User: The target is a gammaproteobacterial protein related to methylated-DNA-protein-cysteine methyltransferase, and the binder is a nanobody.

Target sequence: MFTVIGAIPRGKVASYGQVARLAGFPNYARKVGQLLKHLPPESTLPWYRVVNSQRRISFASDSDKFQEQKQRLEAEGVTFSGTNLIAKQCFWE

Starting nanobody: QVQLVESGGGLVQAGGSLRLSCAASGSITNILMMGWYRQAPGKQRELVAAIFLEESIGYADSVKGRFTLSRDNAKNTVYLQMNSLKPEDTAVYYCNVYKYRDYWGQGTQVTVSS

Modelled complex:
Amino acid sequence: MFTVIGAIPRGKVASYGQVARLAGFPNYARKVGQLLKHLPPESTLPWYRVVNSQRRISFASDSDKFQEQKQRLEAEGVTFSGTNLIAKQCFWE
Amino acid sequence: QVQLVESGGGLVQAGGSLRLSCAASGSITNILMMGWYRQAPGKQRELVAAIFLEESIGYADSVKGRFTLSRDNAKNTVYLQMNSLKPEDTAVYYCNVYKYRDYWGQGTQVTVSS
């Protein structure tokens, strides 16, 4: 799972389900989210490149975590429609 | 820093069994994942079995029902019991811990002859 997340290219995103499937654990999408929630701040893992299957950041749009994730993705060239819909061409699949 | 000590690989005939062990030591608090990867010649390294958040165990579909991951709670040691081995299980098996980043063992060869 973490190897798959680390392999997501700059400027691309993957869903929790895609990460789980590529790791060979297709029923573990929720576990991917759980693991990322426990990721310590020292980690350089690109946690922000993982989003939900509806092409949205999972944090509330008025939260600091949402703004941090969105800013990091935009700095990599990821485009949003409106507040929280990631362009389909930015998906790693 | 995390240190991993692996043992238990070898040569076995198809249908046979092996038990791998891996002991983690050093800075081992807050481990997110501990388990086993394998890499066959010419293939990508793949996750075989892992304990996630010290709570739940997951298996790759290709080994489910044949391999069992277990833990000695006192020693941060995991065991991979590999039963009903097939030639396609032939690989180098790596112990892995994820904390801030991946930590890897040196790998142990498992060879299953037909």

Where is the binding site?

Reply: It spans helices and loops around the target's M1 to T3, A23 to Y28, and K31 to L45. All structures and effects on binding here are computed, and none is measured. Numbering runs sequentially along each chain, with no antibody scheme. Swaps are always in the nanobody, and each variant is compared with the parent sequence, meaning the best design so far.

User: Is Y59T with K99F expected to enhance or reduce affinity?

Reply: It is expected to enhance it, and both swaps enter the parent sequence. Before and after, position 59 in CDR2 only grazes target F25 and Y28, and position 99 in CDR3 grazes target P40. Nearby, target F25 gains contact with binder A60 and loses it with binder F52. This variant alone cannot show which swap helps.

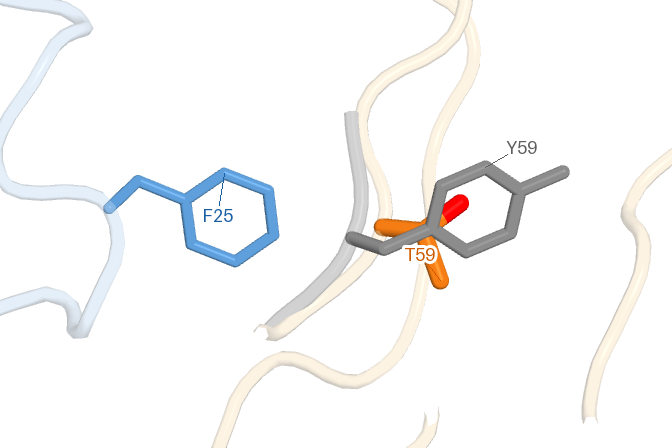
Y59T beside target F25, with the old side chain gray, the new one orange and the target blue. Throughout, dashed lines are the polar contacts of just the one model drawn; the discussion ignores those that don't recur across predictions.

User: Would reverting with T59Y strengthen the grip on the target?

Reply: No, the predicted grip is far weaker. Threonine's light contact with target F25 and Y28 gives way to a complex with no reliable arrangement. So T59 matters, at least alongside binder F99, perhaps because a small side chain fits this edge more easily.

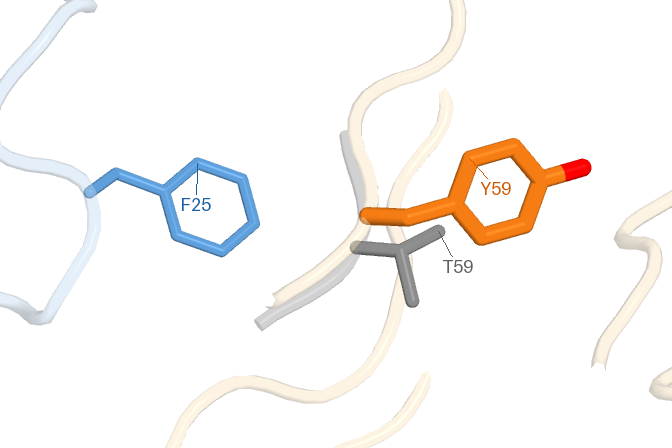
T59Y beside target F25.

User: Report the expected outcome of S56I with Y100E.

Reply: Binding is likely to be greatly impaired. In the parent sequence, S56 hydrogen-bonds to target K31, while Y100 rests against target P40, E42 and S43 and makes a backbone hydrogen bond with that serine. The variant cannot be placed with confidence. Losing the serine hydroxyl could hurt, as could putting a negative charge near target E42.

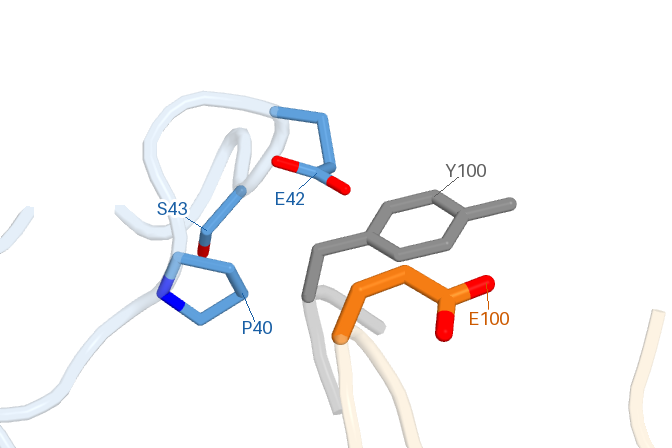
Y100E with target P40, E42 and S43.

User: Is F99L a favourable change for binding?

Reply: Yes, it is predicted to be favourable, and L99 is carried forward. Leucine, like phenylalanine, only brushes target P40, so the contacts do not explain the gain.

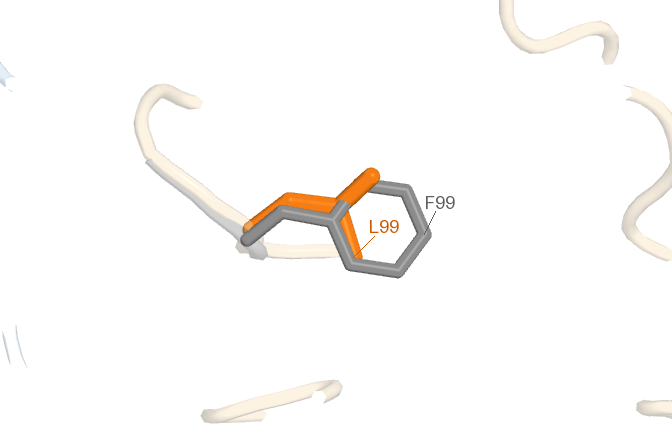
F99L, with no target residue near enough to draw.

User: Should L53K with D102N raise or lower affinity?

Reply: It is expected to lower it sharply. L53 in CDR2 lies against target Q34, L35 and H38, whereas lysine finds no stable partner. The nanobody sits differently, and its residue 102, formerly skimming target F2 and T3, hydrogen-bonds to target Q67. A charge may suit the leucine's helical patch poorly, though either swap could cause the shift.

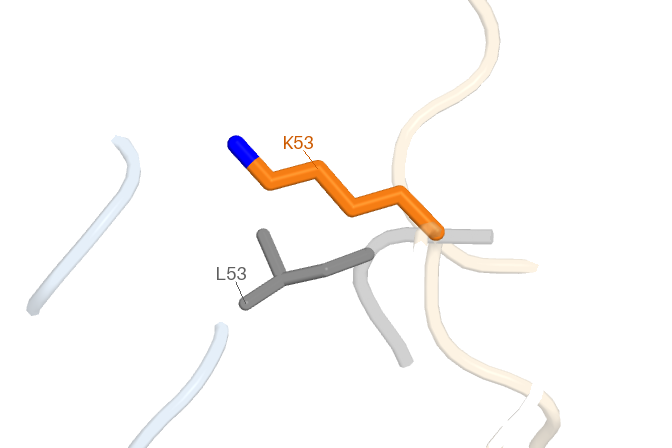
L53K, with the parent nanobody overlaid on the variant's pose and no target residue near enough to draw.

User: Would L53Y tighten the grip?

Reply: No, modelled binding is much weaker. Tyrosine keeps contact with target L35 and H38 and hydrogen-bonds to the histidine, but loses target Q34. Binder E54 also gains a salt bridge to target K31, and binder Y98 a hydrogen bond to target S43. Leucine's fit along the helix seems to be worth more than these polar additions.

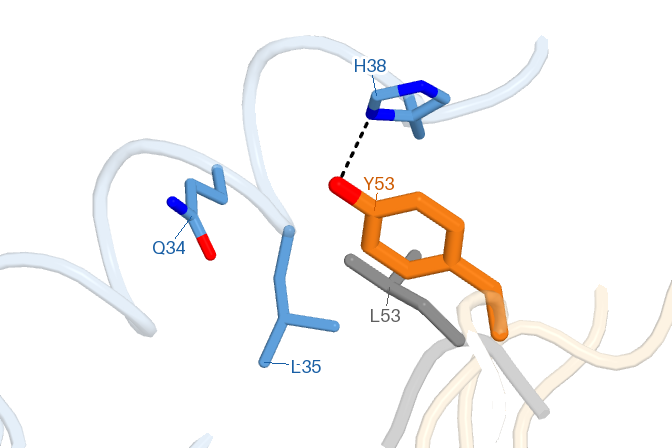
L53Y with target Q34, L35 and H38.

User: What is the expected outcome of M33Q relative to the parent sequence?

Reply: Binding is likely improved, and Q33 is kept. This CDR1 position still packs against target F2 and now hydrogen-bonds to the backbone of target M1. Glutamine plausibly suits it by offering similar reach with a polar tip. Elsewhere, binder D61 gains a backbone-to-backbone hydrogen bond with target G24 and contact with target P26, and binder Y98 hydrogen-bonds to target S43.

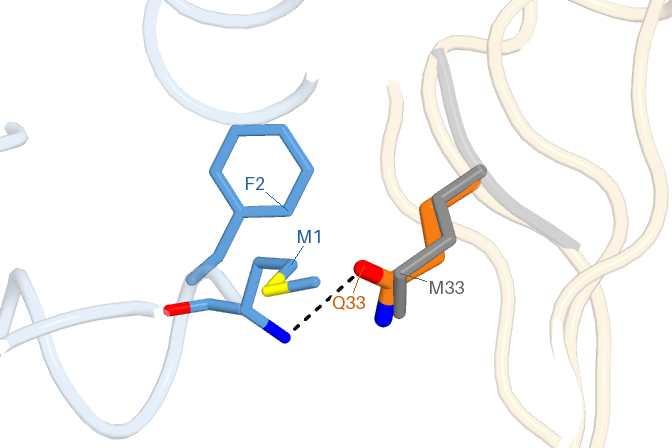
M33Q with target M1 and F2.

User: Does F52V with L53D favour binding?

Reply: No, it is predicted to be strongly unfavourable, with no dependable binding pose. In the parent sequence, F52 nestles among target M1, F25, Y28, K31 and L35, while L53 covers target Q34, L35 and H38. Shrinking one and charging the other probably strips away central nonpolar packing, but their effects cannot be separated.

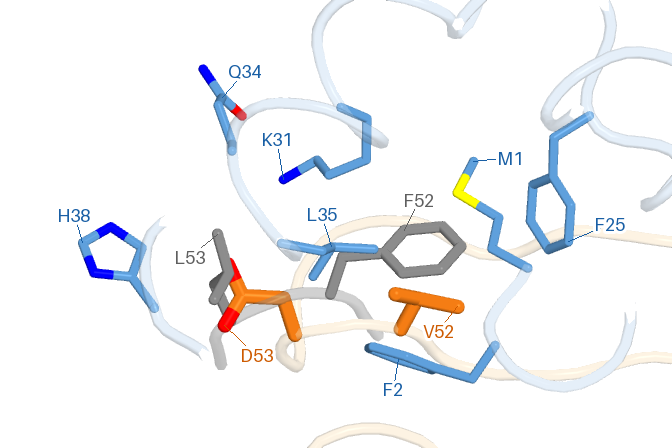
F52V and L53D with target M1, F2, F25, K31, Q34, L35 and H38.

User: Is Y98N expected to be affinity-enhancing or affinity-reducing?

Reply: It is expected to be strongly reducing. Y98 in CDR3 lies against target F2 and L39 and hydrogen-bonds to target S43; with asparagine, the nanobody's placement is uncertain. Asparagine can form hydrogen bonds, but is probably too short and polar to replace the ring.

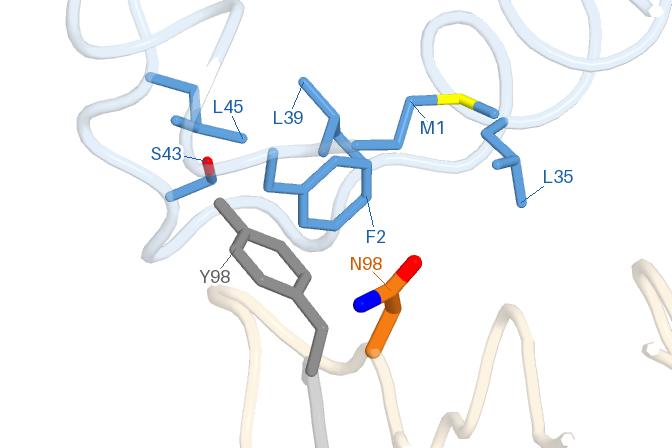
Y98N with nearby target residues, including F2, L39 and S43.

User: Would F52M strengthen binding?

Reply: No, it weakens the predicted grip. Methionine reaches the same target residues, M1, F25, Y28, K31 and L35, and binder I57 gains a backbone hydrogen bond to target Y28. The contacts alone do not explain the loss, though a flat, rigid ring may fill this space better than a flexible chain.

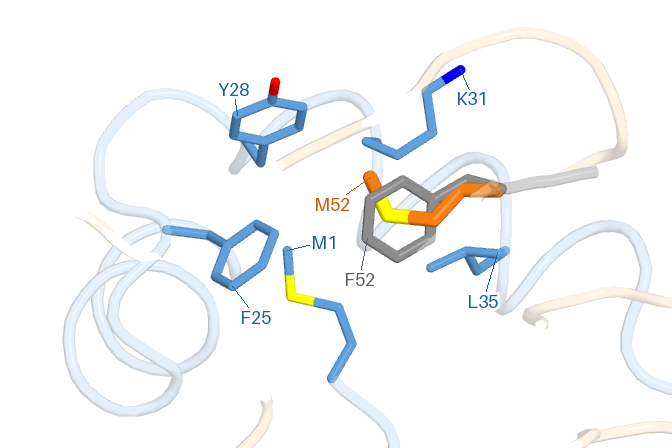
F52M with target M1, F25, Y28, K31 and L35.

User: Report the expected outcome of F52I with Y98M.

Reply: Binding is likely to be severely impaired, and no convincing pose emerges. The swaps remove one ring from the patch around target F25 and Y28 and another from target F2 and L39. Both replacements are hydrophobic, which suggests that hydrophobicity alone is insufficient for at least one of these positions.

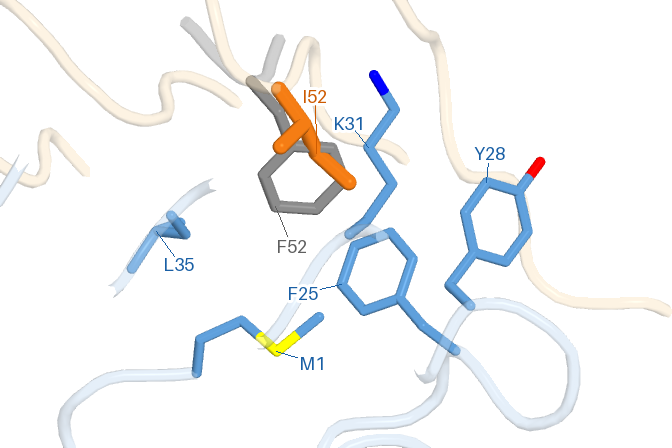
F52I with target M1, F25, Y28, K31 and L35.

User: Is S56M with G58D favourable?

Reply: No, the prediction is very unfavourable, leaving the pose unresolved. Methionine cannot reproduce the serine's hydrogen bond to target K31. Aspartate adds bulk and charge where glycine just skims target F25 and Y28. Either CDR2 swap could be responsible.

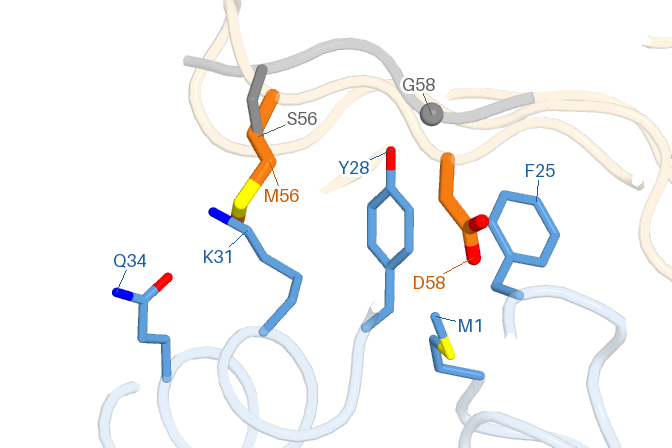
S56M and G58D overlaid on the parent's pose, with target M1, F25, Y28, K31 and Q34.

User: Should T59K enhance or reduce affinity?

Reply: It is expected to reduce it. Lysine touches target F25 and Y28 as lightly as threonine does, but binder D61 loses its backbone hydrogen bond with target G24. As with tyrosine, a larger side chain here may disturb how the neighbouring stretch settles.

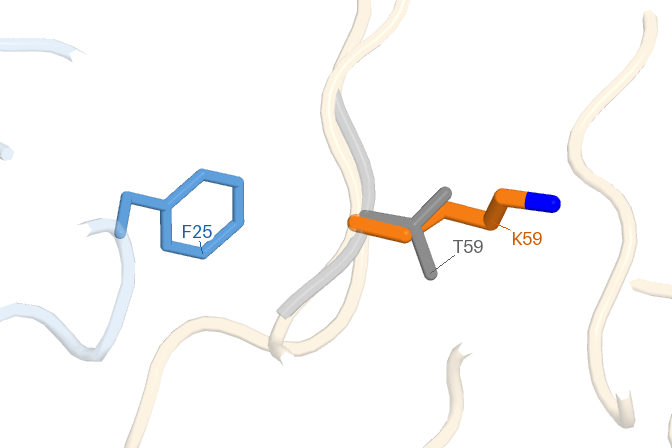
T59K beside target F25.

User: Would G58I give a firmer grip?

Reply: No, the computed grip is far weaker. Glycine sits at the fringe of target F25 and Y28, and isoleucine leaves no trustworthy pose. There may be too little room for a side chain, or the backbone may need glycine's flexibility. Either reading also fits the variant containing G58D.

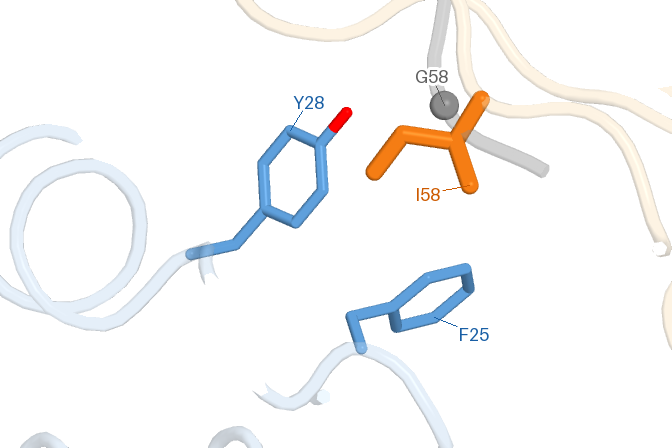
G58I with target F25 and Y28.

User: How is F52L expected to compare with the parent sequence?

Reply: Binding is likely impaired. Leucine retains target Y28 and K31 but loses target M1, F25 and L35. It apparently cannot span the patch as the ring does.

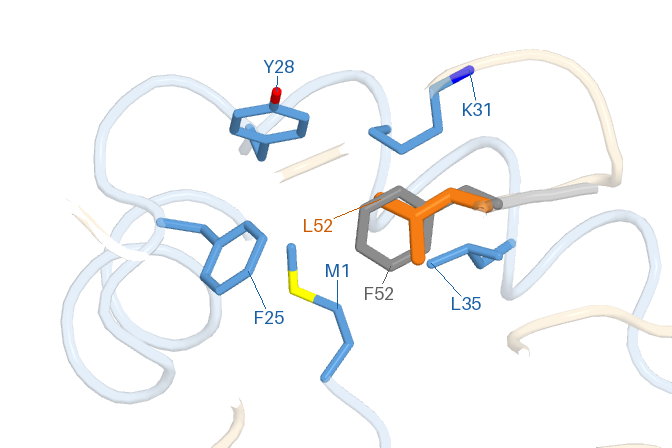
F52L with target M1, F25, Y28, K31 and L35.

User: Is L32F a favourable change?

Reply: No, it is predicted to be highly unfavourable. L32 in CDR1 fits against target F2, H38 and L39, while the phenylalanine variant has no well-defined placement. The larger ring may overfill a space that suits leucine.

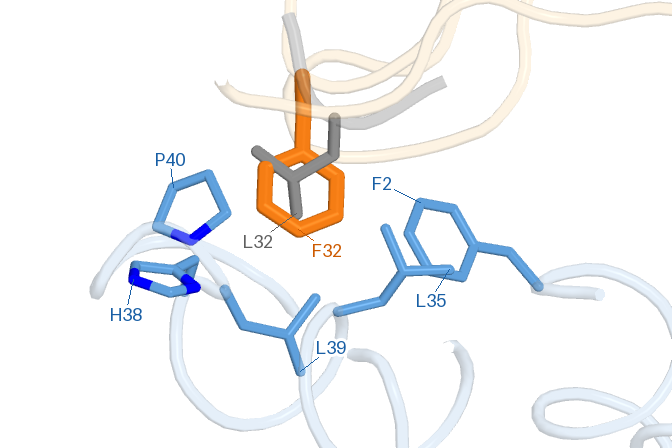
L32F with target F2, L35, H38, L39 and P40.

User: Which design is best overall?

Reply: The one carrying M33Q, Y59T and K99L. It is predicted to bind far better than the starting nanobody, with a confidently modelled interface.

Final sequence: QVQLVESGGGLVQAGGSLRLSCAASGSITNILQMGWYRQAPGKQRELVAAIFLEESIGTADSVKGRFTLSRDNAKNTVYLQMNSLKPEDTAVYYCNVYLYRDYWGQGTQVTVSS

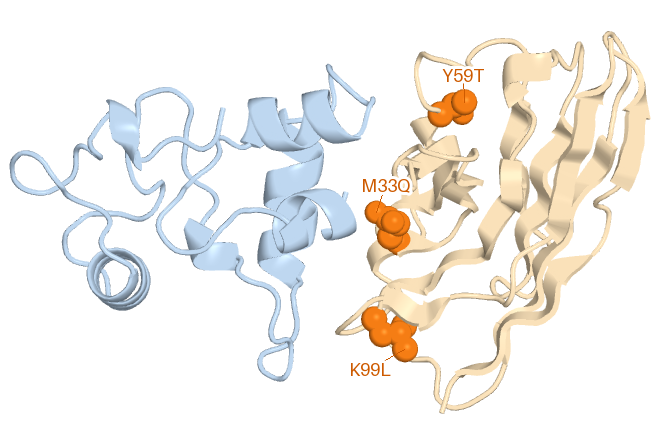
The whole final complex, with the target pale blue, the binder pale orange and side chains that differ from the start as orange spheres.

User: What does this target want from a binder?

Reply: The predictions favour closely fitted nonpolar side chains, supported by hydrogen bonds. They prefer aromatic rings at binder F52, among target M1, F25, Y28, K31 and L35, and at binder Y98, against target F2 and L39. Leucines at binder positions 32 and 53 flank target H38.

Glutamine at binder position 33 reaches the target's backbone. Binder S56 bonds to target K31 and binder Y100 covers the target's P40 to S43 loop, although neither is swapped alone. The binder's framework adds Y37 and W104 against target T3, and L47, A60 and D61 along target G24 to P26. At the margins, the predictions favour binder G58, T59 and L99, despite their slight contact.

They argue against extra bulk at binder positions 32, 53, 58 and 59, and against replacing the rings at 52 and 98. Charge at 53 or 100 also looks risky, though that evidence comes only from paired swaps.